# Fitting a minibinder to a bacterial ferredoxin

The target is the ferredoxin subunit of methanesulfonate monooxygenase, from Pseudomonadota. The site combines a patch of strands and neighboring loops with an acidic tail carrying two phenylalanines.

Target sequence: MTWQKVCAADDIANNTLQRFEVDGVAIVVANYGDGFQAIAPYCPHMEEPLHESGILETSGVLTCSKHLWQWDIRTGEMVGMAEKSLLCYEIKVEAGDVLINLEKELVYEYDEEDELDDDDFFN

The starting design is a helical minibinder of 90 residues: SEEERVVREIKRRFRDFLDQPELTKKKLEELFEEIARLMGGMSDREQREAENNVEVMDRLGLFKDREAARGLVMYRVKRLIRRWRERQRQ

A model of the two together, with the target as the first chain:
């Protein structure tokens, strides 16, 4: 697997996330101000697209706004109450381009939601 | 059963929270305090999780988005009930 261009570094504003497609594989790139991180496009908790629901603070904490799972964007490590780490692609910036090492598509295996705990929780 | 009664009361308090005209940090703190009393306390982890829920929602301005706030608080309350039920069985 070789390094593949995702975008120009200037394509992504500071403290934002954007979705890209590289060789038919969806990925999300975060610009955390001092660098970039490439991650699988969905929240580790549920198939929630992080380019829509992700909030990236200037501190480097990424929050999925659906259930408040959080991660350190620089490392992908869990913060707060998250129970799974982010799946991250190797990434570099070269001559103003953001590149990733796309060896294979990174995907999560999701646990069953706890909705059956009470079928009519609030109805 | 006593377990079922406690769960029903927790759900009622959560519904009362959602029915308020404005959702606020203070009201959510009060909800979690009420839930803690109904459960006979919270573990240290549960207390940190509740505090984190309040702090993050406040910091990110999420109380103004009622649908988001509903989902975030419901998720936390469901997990508190689940863990409390597990403790009752031990």
């Amino acid at each position: 697997m070789t390094w593949q261009k995702v975008c120009a570094a200037d394509d992504i504003a500071n403290n934002t996330l954007q979705r890209f497609e590289v060789d038919g594989v969806a990925i999300v790139v975060a610009n955390y101000g001092d660098g970039f991180q490439a991650i699988a496009p969905y929240c580790p908790h549920m198939e929630e697209p992080l380019h829509e629901s992700g909030i990236l603070e200037t501190s480097g904490v990424l929050t999925c706004s659906k259930h408040l799972w959080q991660w350190d964007i620089r490392t992908g490590e869990m913060v707060g109450m998250a129970e799974k780490s982010l799946l991250c692609y190797e990434i570099k910036v070269e001559a103003g381009d953001v590149l990733i090492n796309l060896e294979k598509e990174l995907v999560y295996e999701y646990d069953e939601e706890d909705e059956l705990d009470d079928d009519d929780f609030f109805n | 059963s006593e377990e079922e009664r406690v769960v029903r009361e927790i759900k009622r308090r959560f519904r009362d929270f959602l029915d308020q005209p404005e959702l606020t940090k203070k009201k959510l703190e009060e909800l979690f305090e009420e839930i803690a009393r109904l459960m006979g306390g919270m573990s240290d982890r549960e207390q940190r999780e509740a505090e984190n829920n309040v702090e993050v929602m406040d910091r990110l301005g999420l109380f103004k988005d009622r649908e988001a706030a509903r989902g975030l608080v419901m998720y936390r309350v469901k997990r508190l009930i689940r863990r409390w039920r597990e403790r009752q069985r031990q």

All structures and binding outcomes here are predictions, with no experiment behind them.

At the start, the binder's third helix meets target I55, E57, T63, L68 and M81. Its fourth helix runs past target H45 and K66 through W69 to the tail, where it shares F121 and F122 with the first helix. Each variant is made from, and compared with, the best design so far, called the parent.

## Around the target's tail

The first variant changes R to M at position 45 and R to K at position 70. Binder R45 has no stable partner, and R70 only grazes target F122. Predicted binding is essentially unchanged, so the parent stays. M45 and K70 are just as uninvolved, which probably explains the tolerance.

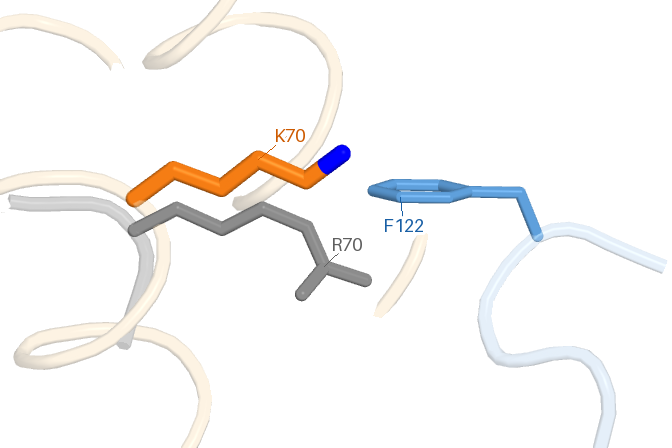
R to K at position 70 near target F122, with the old side chain gray, the new one orange and the target's residues blue. Dashes in these pictures mark polar contacts in a single prediction; the text follows the consensus of the predictions, so the two can differ.

Next is K to R at position 78, where the binder's lysine rests against target F121. The calculation is indifferent, and K78 stays. Arginine keeps F121 and reaches target L116, hydrogen bonding to its backbone, while binder R79 loses its salt bridge to target E83. Gain and loss may cancel.

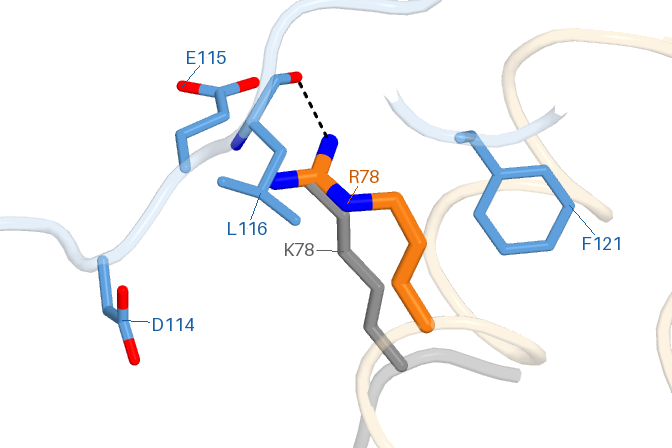
K to R at position 78, with target D114, E115, L116 and F121.

## The strands and the loop around target M81

This variant pairs E to D at position 49 with Y to R at position 75. Binder E49 lies against target M81, while Y75 contacts target H45 and H67 and hydrogen bonds to W69. The pair is strongly disfavored by the calculation, which finds no reliable placement for the binder. Losing an aromatic ring beside the histidines is a plausible cause, though neither mutation is tested alone.

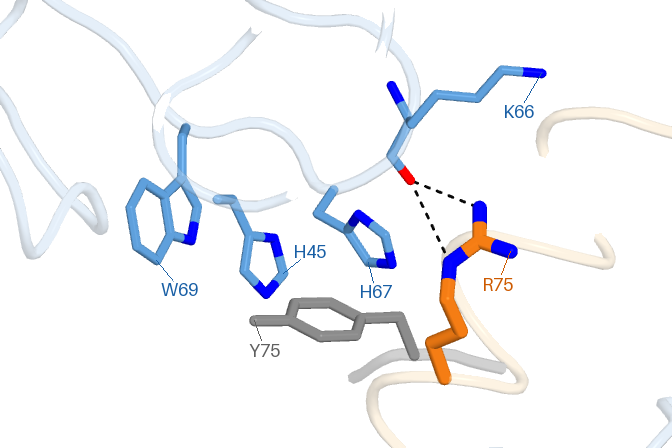
Y to R at position 75, with target H45, K66, H67 and W69.

E to K at position 49 reverses the charge of the binder residue beside target M81. It is predicted to weaken binding. Lysine still touches M81 and forms a salt bridge with target E83, while binder R79 loses its own. Competition for E83 may contribute, but R79 also lost that bridge in the position 78 variant at no net cost.

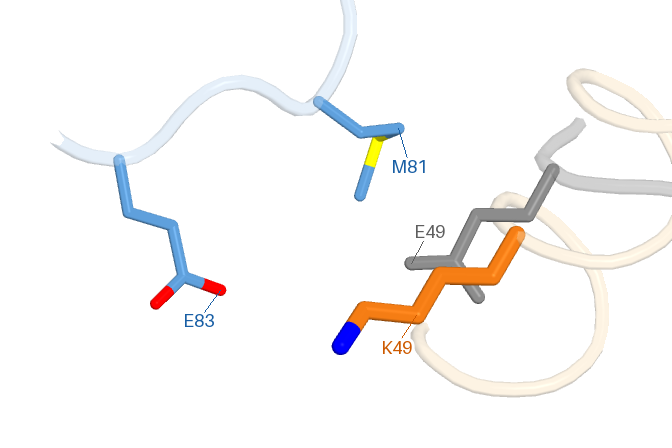
E to K at position 49, with target M81 and E83.

Another variant combines E to V at position 49, beside target M81, with L to H at position 60, where leucine spans target I55, E57 and T63. Predicted binding weakens sharply, and the modelled complex is too uncertain to read contacts from. A polar ring may suit this strand surface poorly, although the valine could share the blame.

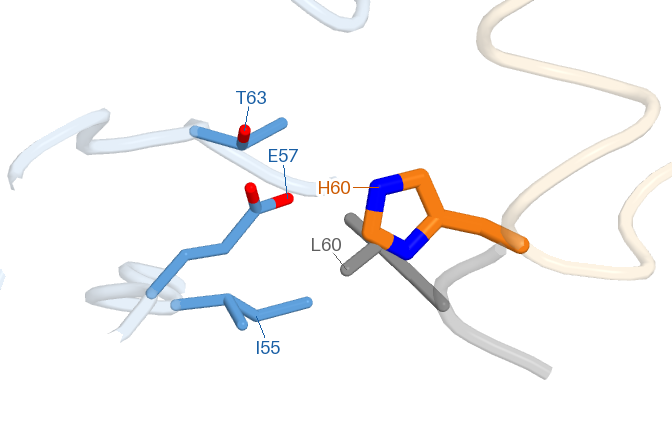
L to H at position 60, with target I55, E57 and T63.

At the same two sites, E to K at position 49 now comes with L to I at position 60. The calculation disfavors the pair. K49 again takes target E83 from binder R79, I60 misses target I55, and binder Y75 loses target H45. Lysine alone gives a similar setback, so the isoleucine has no clear cost of its own.

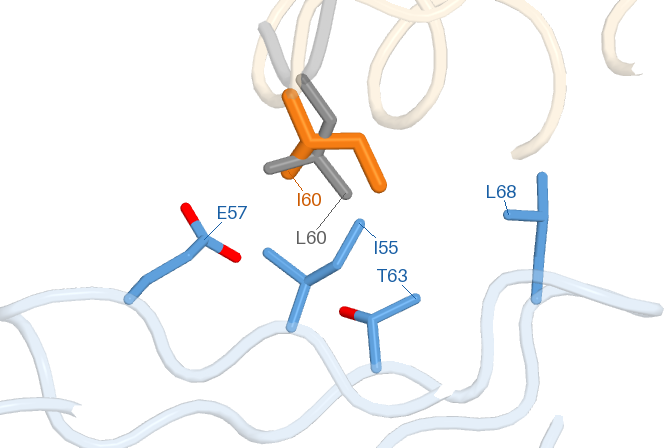
L to I at position 60, with target I55, E57, T63 and L68.

## Where the third and fourth helices meet

A to S at position 36 and A to L at position 68 replace two binder alanines, neither in lasting contact with the target. The variant is predicted to strengthen binding and becomes the parent. S36, in the second helix, still has no partner, but binder L68, in the fourth, reaches target S65. That added packing is the likelier explanation, though the two effects cannot be separated.

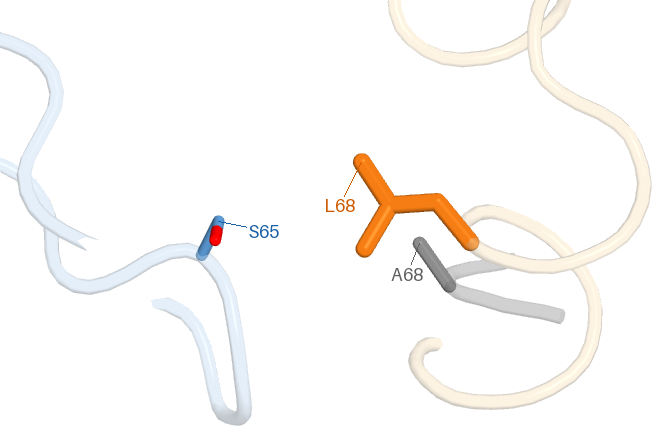
A to L at binder position 68, with target S65.

L to V at position 62 shortens a binder loop residue that only brushes target I55 and L68. The calculation strongly disfavors it. Valine makes no lasting contact, and the interface rearranges: among other shifts, binder L60 loses target E57 and binder L18 loses target F122, while binder N53 and R76 gain target M81. Leucine may help hold the helices in position, a job its light target contacts would not reveal.

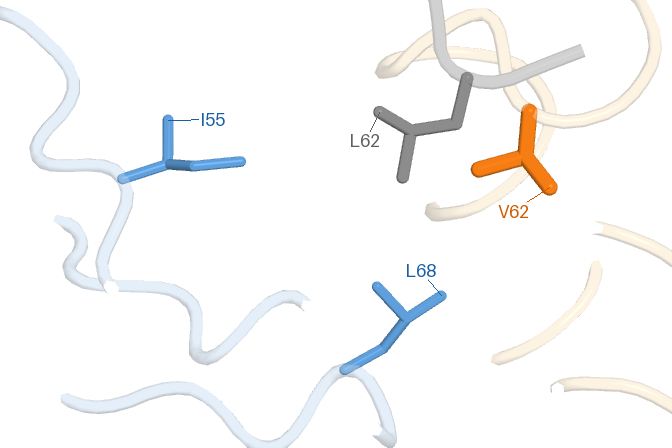
L to V at position 62, with target I55 and L68.

In the third helix, R to Y at position 59 replaces the binder's salt bridge partner for target E57. Binding is predicted to weaken greatly. Tyrosine lies against E57 and hydrogen bonds to both it and target Q70, but these neutral interactions apparently cannot replace a positive charge facing the carboxylate.

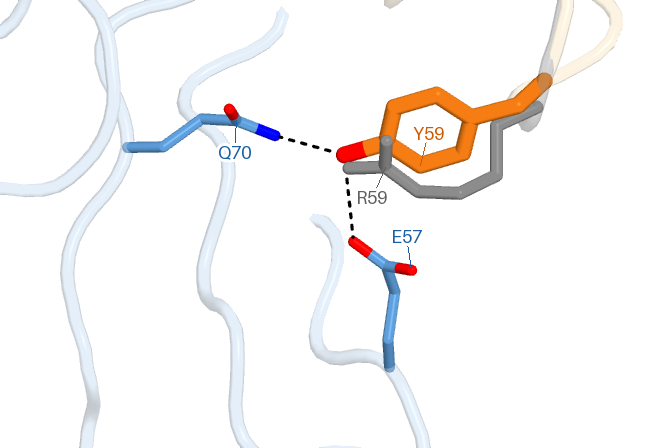
R to Y at position 59, with target E57 and Q70.

## The fourth helix and the target's loops

L to D at position 72 comes with R to H at position 79. Binder L72 sits against target K66, H67 and L68, whereas R79 in this parent only skims target E83 and L116. The variant is heavily disfavored by the calculation. D72 retains only target L68, and H79 hardly reaches E83. Partly burying a carboxylate in place of leucine is probably costly, though the histidine may also matter.

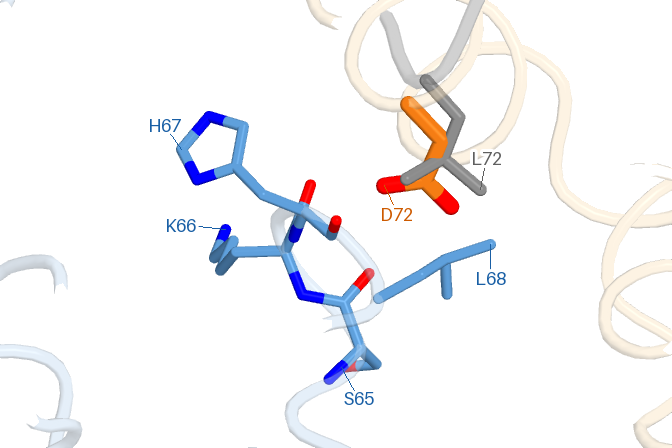
L to D at position 72, with target S65, K66, H67 and L68.

R to H at position 76 changes a binder residue with no consistent target partner. The calculation favors it, and H76 joins the parent. Histidine settles against target M81. Binder N53 gains target L68 and M81, and binder N52 trades M81 for a hydrogen bond to target Q70. The compact ring may let both helices seat more closely, even though binder L68 eases off target S65 and binder R45 loses a salt bridge to target E83.

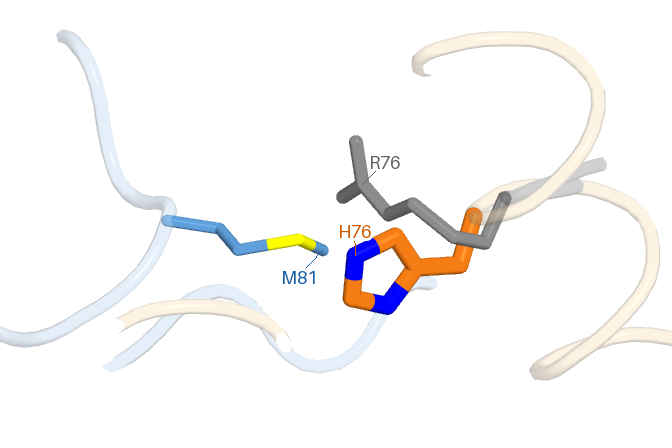
R to H at position 76, with target M81.

Two binder leucines now become aromatic: L to F at position 18, which touches target F122, and L to Y at position 72, which touches target K66, H67 and L68. The pair is predicted to weaken binding substantially. F18 loses the tail. Y72 hydrogen bonds to the backbone of target S65, but binder N53 comes away from target L68 and M81. Either ring could be too bulky for its place.

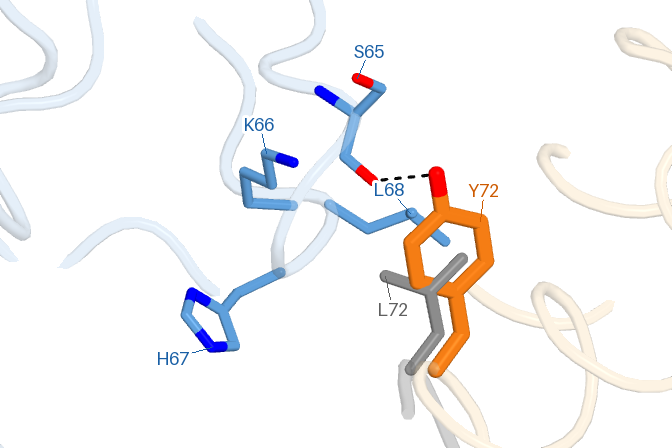
L to Y at position 72, with target S65, K66, H67 and L68.

L to F at position 68 enlarges a binder residue now only lightly touching target S65. It is strongly disfavored by the calculation. Phenylalanine presses against S65, while binder M57 loses target L68 and binder L72 loses target K66. The ring may crowd its neighbors, but these small shifts do not fully explain so large an effect.

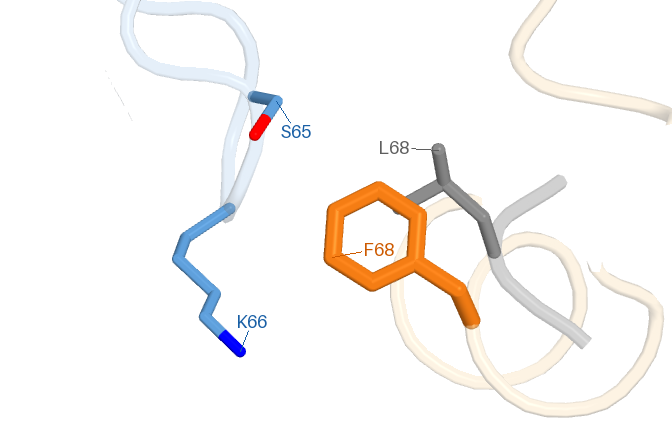
L to F at binder position 68, with target S65 and K66.

## Across the strands and toward the tail

N to Y at position 53 is paired with L to M at position 62. Binder N53 contacts target L68 and M81, and L62 lies at the fringe of target I55 and L68. Predicted binding holds about level, so neither mutation is kept. Y53 has the same partners, and M62 meets target S65 and L68. Flexible methionine may fill leucine's space in a way the shorter valine cannot.

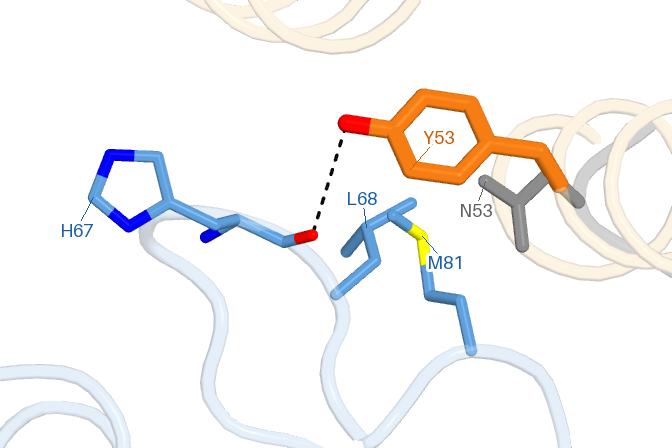
N to Y at position 53, with target H67, L68 and M81.

R to N at position 59 and L to N at position 60 alter the binder's salt bridge to target E57 and its packing across target I55, E57 and T63. Binding is predicted to weaken markedly. N59 has no stable contact, and N60 keeps only I55. Short, neutral amides seem to supply neither the charge nor the nonpolar surface that suits this patch.

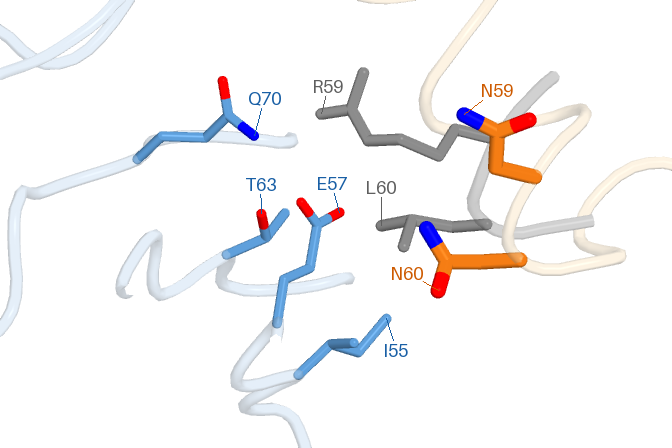
R to N at position 59 and L to N at position 60, with target I55, E57, T63 and Q70.

L to I at position 72 accompanies M to A at position 74. Binder L72 contacts target K66, H67 and L68, and M74 lies against target D118 and F121. The pair is favored by the calculation and carried forward. I72 rests on target S65 and L68, and A74 on target F122. Binder L68 gains target S65 and K66, and binder Y75 adds packing with target W69. A reshaped nonpolar side chain and a smaller one may let the fourth helix fit better, but neither can take the credit alone.

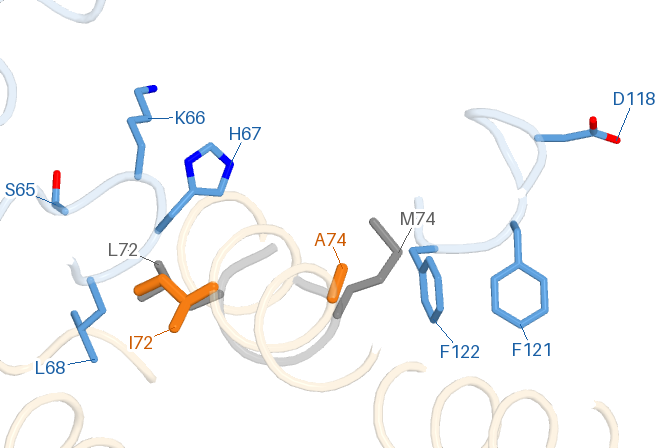
L to I at position 72 and M to A at position 74, with target S65 through L68, D118, F121 and F122.

## The whole interface

That variant is the best overall, strongly favored by the calculation over the starting design. It carries the new binder residues S36, L68, I72, A74 and H76.

Final sequence: SEEERVVREIKRRFRDFLDQPELTKKKLEELFEEISRLMGGMSDREQREAENNVEVMDRLGLFKDRELARGIVAYHVKRLIRRWRERQRQ

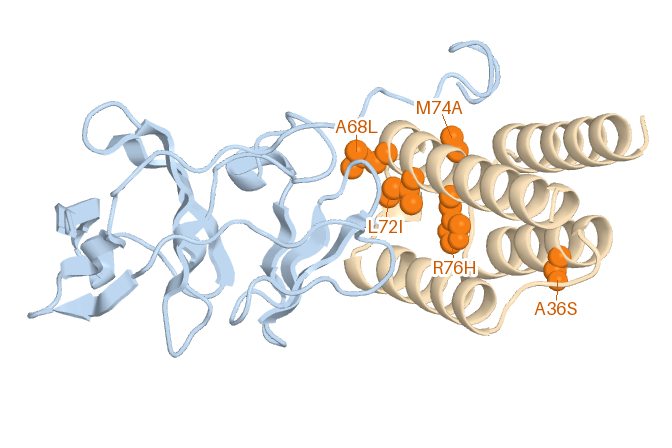
The final complex, with the target pale blue, the binder pale orange and side chains that differ from the start as orange spheres.

Against the target's strands, the predictions favor arginine at binder position 59, opposite target E57, and an aliphatic side chain such as leucine at 60. Nearby position 62 accepts leucine or methionine, though methionine is tested only in a pair.

Against the loops, they favor binder H76 on target M81 and keeping binder Y75 among target H45, H67 and W69. Medium-sized aliphatic residues appear to suit binder positions 68 and 72. Toward the tail, binder A74 works alongside I72, position 78 takes lysine or arginine, and binder R79 and R82 pair with target E83 in the final model.

In the binder, the clearest things to avoid are lysine at 49, tyrosine at 59, valine at 62 and phenylalanine at 68. Paired mutations also cast doubt on polar residues at 60, aspartate or tyrosine at 72, and arginine at 75. Overall, the predictions favor snug nonpolar packing and a positive charge facing target E57 over extra bulk or extra hydrogen bonds.